The target is Protein NATD1 from Drosophilinae, the fruit fly subfamily, and the sequence used may cover just one domain. The binder is a 119-residue nanobody, numbered sequentially along its chain rather than by an antibody scheme.

Target sequence: MNYALGLGEERSYGTHIVIRHTRDRFYTDINEIRAELQYTIRDGVMTIRSTNVPKELGGHGIGKLLAKAALDYALLNGQFIVIKCRFVQYYIDKYEPQYAEYILK

Starting nanobody: QVQLQESGGGLVQSGGSLRLSCAASRNFSFGVDAGWYRQAPGNQRELVASIMRNGNTKYVDSVKGRFTISRDIAENTVYLQMNSLNPEDTAVYYCKGSTFRSGGLVAYWGKGTQVTVSS

Predicted structure:
């Protein structure tokens, strides 16, 4: 499912948002403006480093889509998660508490 | 529907060993992880050990070196080998399995098996 986010459509909040994925980030480009989540993977652990959603793209839930894509990708690949990003920690705490048990300190 | 069935609990002397098993029904696979949790009276349920789909494991500090989680994919079963048991390991042990379903990440729990360690 989540690997296919870069190959297929992800729909949220009434727009066509496509989340793409490289070796170090999840991102989406809307009207030439990029929102992205940066990460690294080492020894079976994904470290989520930052989430940057420019003000122009705010209010559309893009940060949540990026967080979900990264979390789901990590779990589908058997990776535990370290969070260095306050937004993703907030997202888990408020919307997706079931991910908390996969987070390393 | 989805059922996780624990077995292997019981009464054992301090220093002894037990092996817990958790068999999952055929309509479920441990798509994300499988884990063992325990709850002693008056305490919150705590993680004991978990194993991710790729074999990565995690243990609570109090059981490291004594307990080993493993899985048999072909038998759809998860195990917890518990060695060097002490009375503080006394608890109900619950199997938990997680996977992705159409609504997202979901978890299922077994009904638990009692482990009692006597001095």
């Amino acid at each position: 499912m989540n690997y296919a986010l870069g190959l297929g459509e992800e729909r949220s909040y009434g727009t066509h948002i496509v989340i793409r994925h490289t070796r170090d980030r999840f991102y989406t480009d809307i009207n030439e403006i990029r929102a992205e989540l940066q990460y690294t993977i080492r020894d079976g652990v994904m470290t989520i480093r930052s989430t940057n959603v420019p003000k122009e793209l705010g209010g559309h839930g893009i940060g949540k889509l990026l967080a979900k894509a990264a979390l789901d990708y990590a779990l589908l690949n058997g990776q535990f998660i370290v969070i260095k990003c306050r937004f993703v920690q907030y997202y888990i705490d408020k919307y997706e508490p079931q991910y908390a048990e996969y987070i390393l300190k | 529907q989805v059922q996780l069935q624990e077995s292997g609990g019981g009464l054992v002397q301090s220093g002894g060993s037990l092996r817990l098993s958790c068999a999952a029904s055929r309509n479920f696979s441990f798509g994300v992880d499988a884990g063992w949790y325990r709850q002693a009276p008056g305490n919150q349920r705590e993680l004991v050990a978990s194993i991710m789909r790729n074999g990565n494991t995690k243990y609570v500090d109090s059981v490291k070196g004594r307990f080993t989680i493993s899985r048999d994919i072909a038998e759809n079963t998860v195990y917890l080998q518990m060695n060097s048991l002490n009375p503080e390991d006394t608890a109900v042990y619950y199997c938990k399995g997680s996977t992705f379903r159409s609504g997202g990440l979901v978890a299922y729990w077994g009904k638990g098996t009692q482990v009692t360690v006597s001095s």

The site on the target spans helical residues K68, D72, L75, L76, N77, Q98, Y99, E101 and Y102, strand residue F80, and loop residues G44, G78, Q79, I103 and L104. All structures and binding effects here are computed estimates that only experiments could confirm.

Every mutation is in the nanobody, and each mutant is compared with the parent sequence, meaning the best design so far.

## D33V/L105Q

Problem: Does D33V/L105Q reduce the nanobody's predicted hold on the target?

Solution: Yes, the predicted hold is greatly reduced. In the parent, D33 in CDR1 hydrogen-bonds to target Y102, while L105 in CDR3 rests against target L75, Q98 and Y99. Valine cannot make that bond, and glutamine brings a polar group to a largely greasy patch. The mutant has no reliable modelled placement, and either change could be responsible.

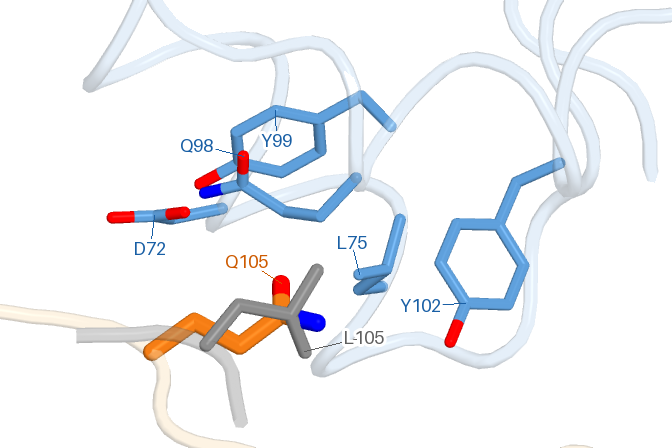
L105Q near target L75, Q98, Y99 and Y102, with the old side chain gray, the new one orange and target residues blue. Here and below, any dashes link polar atoms that lie close in one sampled model; some don't hold up in repeat predictions, and the text doesn't count them.

## V32F/D33W

Problem: How is V32F/D33W predicted to fare against the parent sequence?

Solution: It fares far worse. The parent's V32 fits against target L75 and Y102, and neighboring D33 also touches Y102. Two large rings may overcrowd this part of CDR1, though the mutant's position is too uncertain to show a clash.

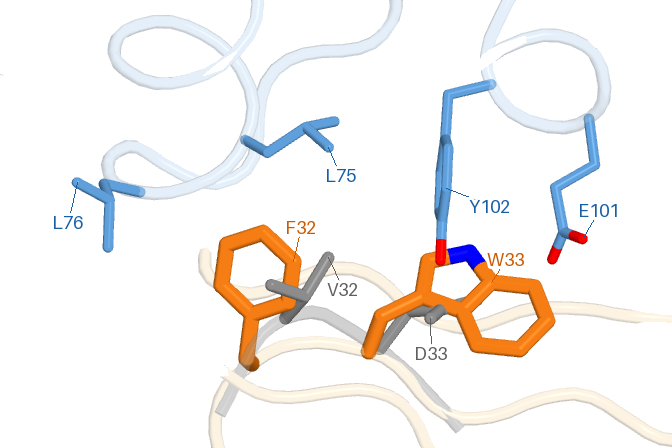
V32F/D33W laid onto the parent's pose, near target L75, L76, E101 and Y102.

## F100H

Problem: Is F100H likely to make the binder stickier toward the target?

Solution: No, it is predicted to be less sticky. F100 in CDR3 lies against D72, L75 and L76 on a target helix. Histidine keeps a ring but is smaller and more polar, which probably suits the leucines less well. No dependable binding arrangement emerges.

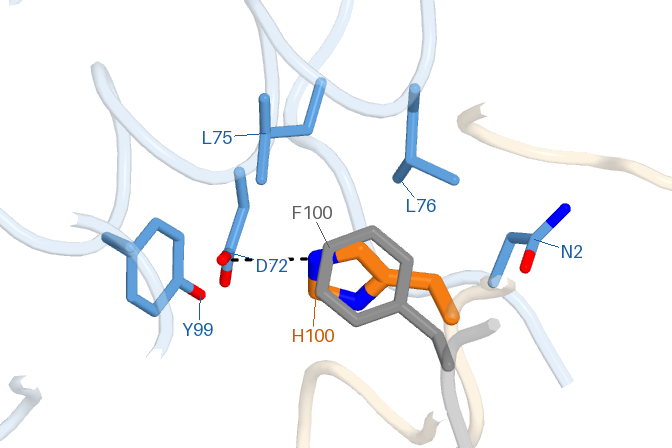
F100H beside target D72, L75, L76 and Y99.

## F100K

Problem: In the computational model, does F100K tighten or loosen the complex?

Solution: It loosens the modelled complex. Lysine could in principle pair with target D72, but it gives up the broad nonpolar face that phenylalanine presents to L75 and L76. Its contacts are uncertain, yet together with histidine it suggests that this spot favors hydrophobic packing.

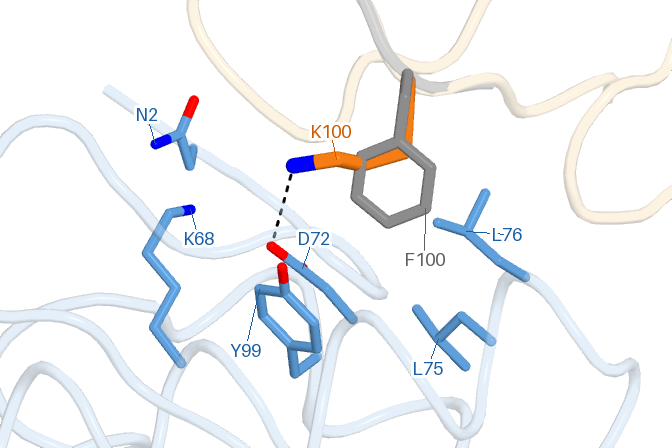
F100K beside target K68, D72, L75 and L76.

## M52W/R53L

Problem: Does M52W/R53L sacrifice predicted binding strength?

Solution: Yes, predicted strength is sacrificed. In CDR2, flexible M52 nestles among target L75, G78, F80 and Y102, while R53 leans on L76 and hydrogen-bonds to its backbone. Tryptophan may be too bulky, and leucine's side chain cannot donate a hydrogen bond. The mutant docks unreliably, and the two effects cannot be separated.

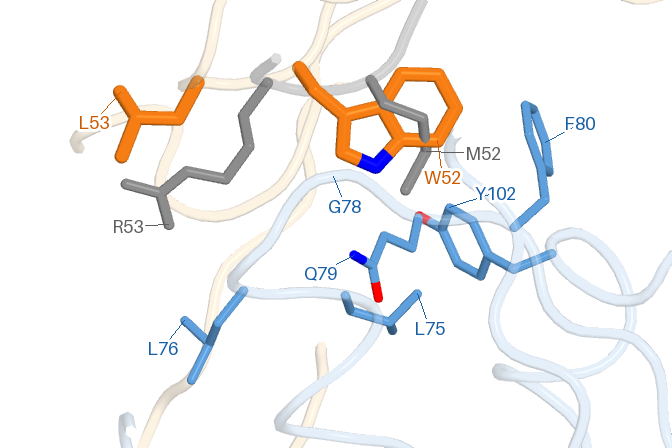
M52W/R53L near target L75, L76, G78, F80 and Y102.

## K58H

Problem: Does K58H weaken the binder's predicted grip?

Solution: No, the predicted grip is about the same. K58 in CDR2 touches target F80 and hydrogen-bonds to the backbone of E101. Histidine keeps the F80 contact but loses the bond, which therefore seems dispensable here. With no gain, the parent keeps its lysine.

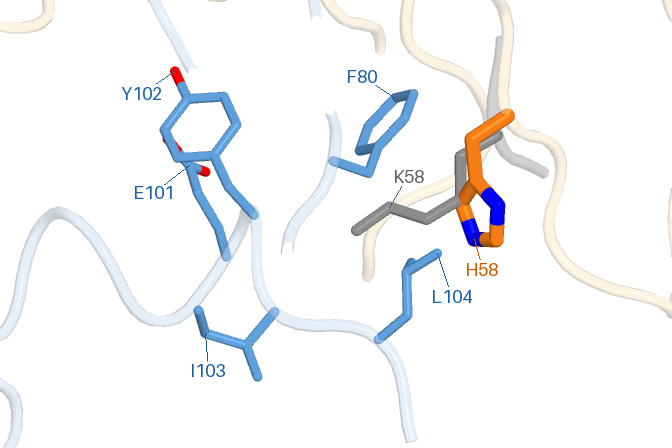
K58H near target F80, E101, Y102 and I103.

## S50T/F100S

Problem: How does S50T/F100S compare with the parent in the predictions?

Solution: It fares much worse. S50 in CDR2 only grazes target F80, whereas F100 covers D72, L75 and L76. The model cannot place the mutant with confidence. Trading the ring for a small polar serine is the likelier cause, given the earlier F100 mutants, but threonine may contribute.

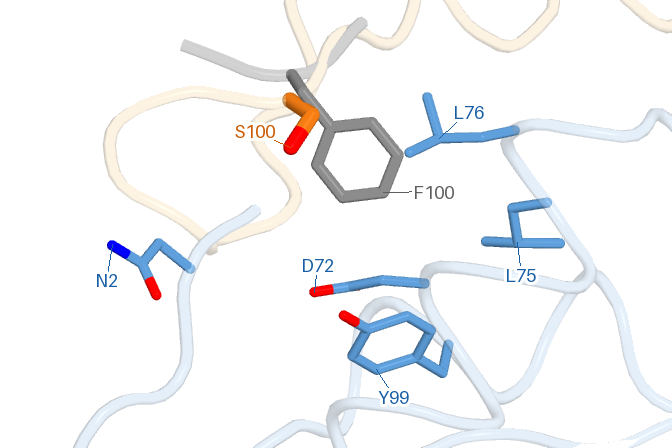
F100S beside target D72, L75, L76 and Y99.

## D33E/L105K

Problem: Should D33E/L105K be expected to make the binder stickier?

Solution: No, it is expected to be far less sticky. D33 already sits near the like-charged target E101, and glutamate keeps that charge on a longer arm. Lysine puts a charge where L105 meets target L75, Q98 and Y99. Both are plausible liabilities, but no trustworthy structure distinguishes them.

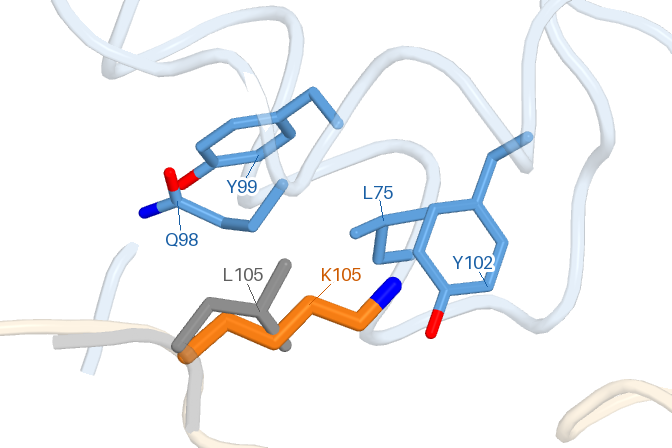
L105K laid onto the parent's pose, near target L75, Q98, Y99 and Y102.

## F100L/L105K

Problem: Does F100L/L105K tighten or loosen the modelled complex?

Solution: It loosens the modelled complex greatly, leaving no clear binding position. Both original CDR3 residues touch target L75. Leucine at 100 stays hydrophobic but offers less surface, while lysine at 105 adds charge. Because they come together, this does not show whether leucine alone could replace F100.

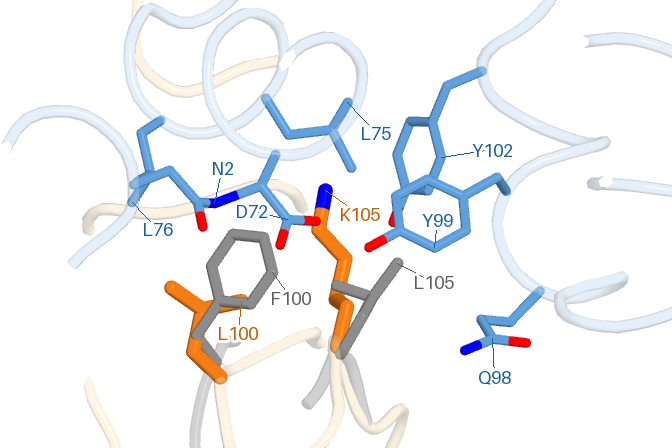
F100L/L105K laid onto the parent's pose, near target D72, L75, L76, Q98 and Y99.

## R53T/L105T

Problem: Does R53T/L105T cost the binder any predicted strength?

Solution: Yes, a great deal of predicted strength is lost. Threonine may be too short to reach the target's L76 backbone as R53 does, and too small and polar to cover L75 and Y99 as L105 does. The mutant's contacts are unresolved, so neither change can be singled out.

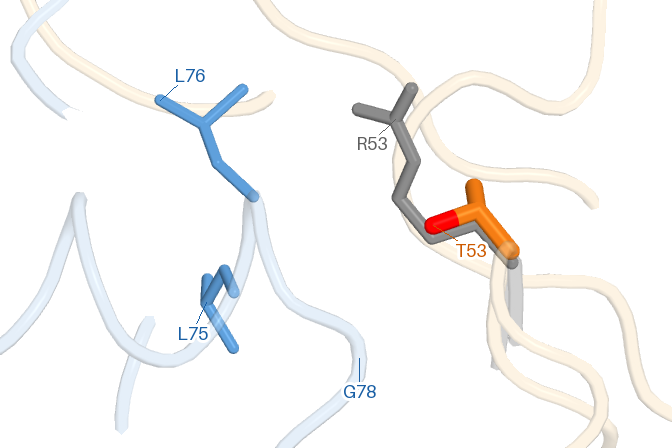
R53T near target L75, L76 and G78.

## T57M

Problem: Does T57M reduce how well the binder is predicted to hold on?

Solution: No, the predicted hold is essentially unaffected. Threonine and methionine at this CDR2 position both just brush target F80, so the longer side chain apparently finds nothing more to grip. The parent stays as it is.

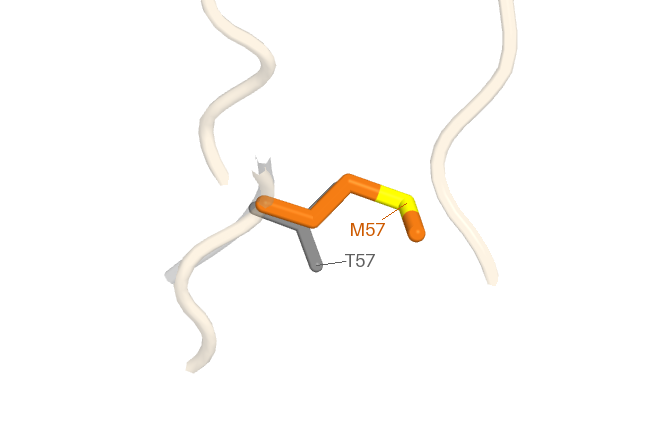
T57M, with no target residue close enough to be drawn.

## D33S/T57Y

Problem: How is D33S/T57Y predicted to fare beside the parent sequence?

Solution: It fares better and becomes the new parent. S33 preserves the packing and hydrogen bond with target Y102 while removing a negative charge near target E101. Y57 still only skims F80, and binder R53 loses its bond to the L76 backbone. Relief of charge repulsion is a plausible explanation, although serine is not tested alone.

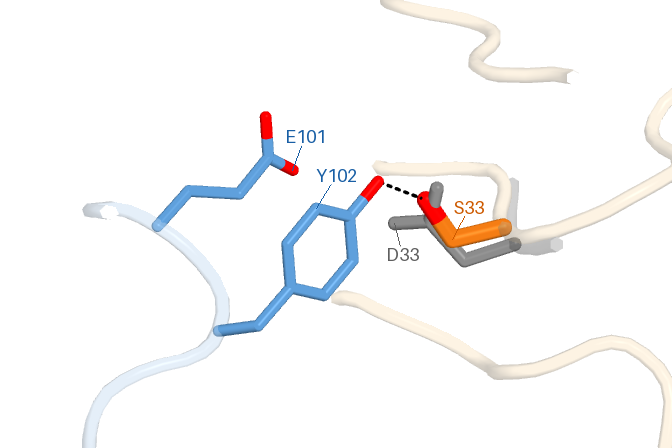
D33S beside target E101 and Y102.

## S50P

Problem: Is S50P predicted to make the binder stickier?

Solution: No, it is likely less sticky. Proline presses more fully on target F80 than serine does, but binder V32 loses contact with Y102 and binder K58 loses its bond to the E101 backbone. The rigid ring may distort the base of CDR2, so that a local gain costs fit elsewhere.

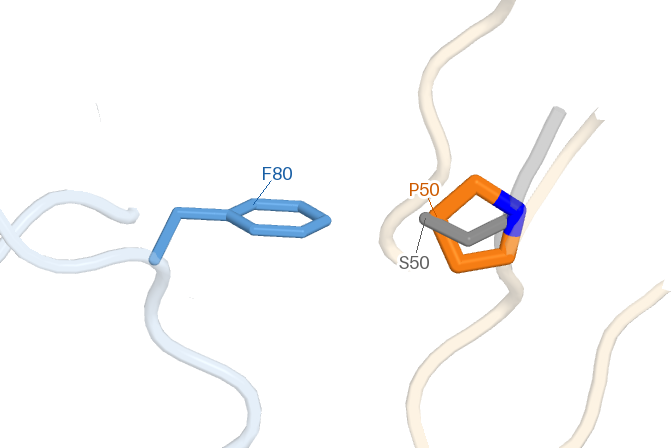
S50P beside target F80.

## K58D/S98A

Problem: In the model, does K58D/S98A tighten or loosen the complex?

Solution: It loosens the modelled complex sharply, and no convincing arrangement is found. Aspartate reverses the charge of K58, which bonds to the backbone of the acidic target E101. Alanine removes the hydroxyl that links S98 in CDR3 to target Y102. Since K58H is tolerated, new repulsion or the missing S98 bond is a likelier cause than losing lysine's bond.

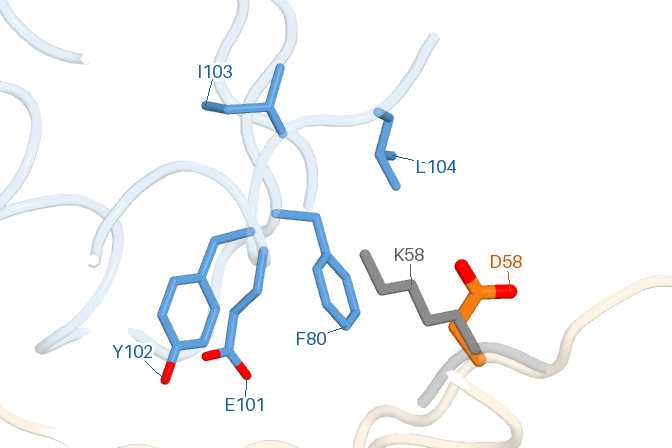
K58D laid onto the parent's pose, near target F80, E101 and Y102.

## N54Y/Y57F

Problem: Does N54Y/Y57F sacrifice binding strength in the predictions?

Solution: No, predicted strength improves, and both mutations enter the parent sequence. N54 in CDR2 touches target G78 and hydrogen-bonds to the N77 backbone, whereas Y54 packs against N77 instead. F57 remains marginal to F80. Binder R53 and N56 also regain bonds to the target backbone at L76 and G44, respectively. The loop may be seated better, though neither mutation earns the credit alone.

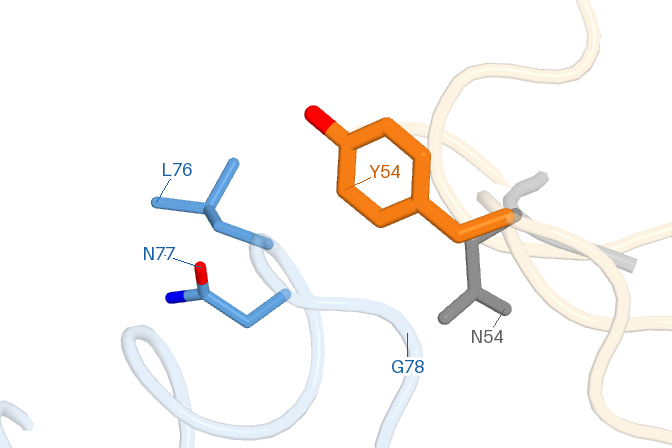
N54Y beside target L76, N77 and G78.

## S33R

Problem: Does S33R lessen the predicted hold on the target?

Solution: Yes, the predicted hold is reduced. Arginine might seem a natural partner for target E101, but no salt bridge appears. It still touches Y102, yet hydrogen-bonds to the L75 backbone instead. Binder M52 and R53 gain contacts along target N77 to Q79, while R53 loses its L76 bond and V32 loses its packing on L75 and Y102. The long side chain probably disturbs a fit that serine allows.

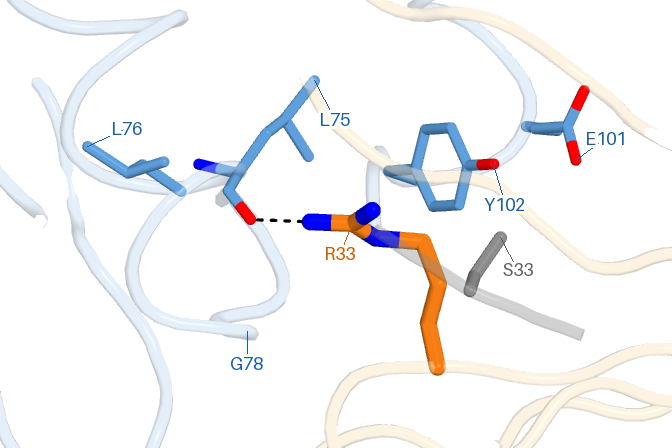
S33R near target L75, E101 and Y102.

## F57P/L105K

Problem: How does F57P/L105K measure up to the parent in the model?

Solution: It fares far worse, with no credible docking position. F57 has little contact with the target, but proline could bend the CDR2 backbone. Lysine again replaces the leucine lying against target L75, Q98 and Y99. Large predicted losses accompany every L105 substitution so far, which implicates it, though always alongside another mutation.

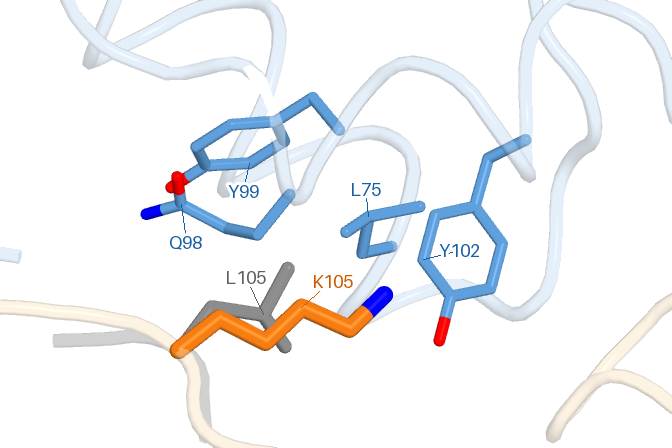
L105K laid onto the parent's pose, near target L75, Q98, Y99 and Y102.

## G104D

Problem: Is G104D likely to make the binder stickier?

Solution: Yes, it is predicted to be stickier, and the mutation is kept. Neither glycine nor aspartate at this CDR3 position makes a lasting target contact. However, the backbone of neighboring G103 gains a hydrogen bond to target K68, and binder M52 regains packing on L75. Aspartate may restrict the loop to a helpful shape, but the contacts do not establish how it acts.

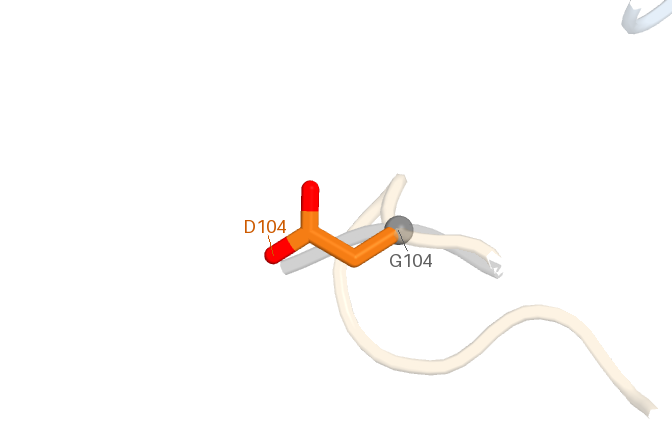
G104D, with no target residue near enough to be drawn.

## What this target wants

The best design carries D33S/N54Y/T57F/G104D relative to the start. It is predicted to bind far better than the starting nanobody, with a confidently modelled interface.

Final nanobody: QVQLQESGGGLVQSGGSLRLSCAASRNFSFGVSAGWYRQAPGNQRELVASIMRYGNFKYVDSVKGRFTISRDIAENTVYLQMNSLNPEDTAVYYCKGSTFRSGDLVAYWGKGTQVTVSS

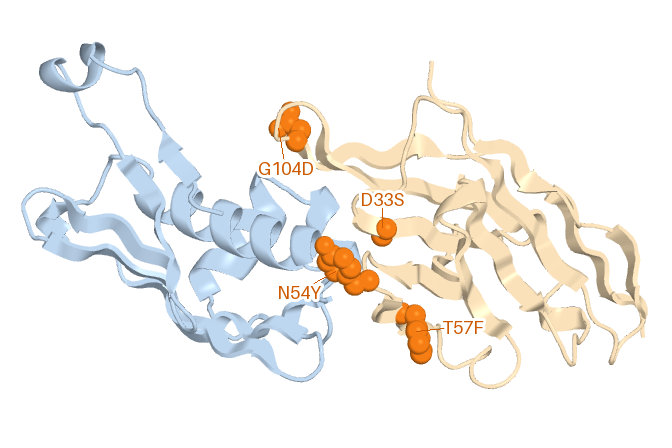
The whole final complex, with the target pale blue, the binder pale orange and side chains that differ from the start as orange spheres.

The predictions favor hydrophobic side chains gathered around target L75: the binder's compact V32, flexible M52, aromatic F100 and aliphatic L105. The evidence is most direct for F100, where histidine and lysine each do worse on their own.

Around target E101 and Y102, they favor small hydroxyl-bearing residues at binder positions 33 and 98 to bond with Y102. Framework Y37 hydrogen-bonds to E101 and CDR3 K96 forms a salt bridge with it, although neither is varied. In CDR2, the favored design has tyrosine at 54 against target N77 and asparagine at 56 bonding to the target backbone. Position 57 accepts several side chains, and 58 accepts lysine or histidine. Aspartate at 104 appears to help indirectly.

The predictions argue against polar or charged replacements at 100, arginine at 33 and proline at 50. Less directly, from paired mutations, they also discourage polar residues at 105, bulky rings at 32, 33 and 52, and acidic side chains near target E101.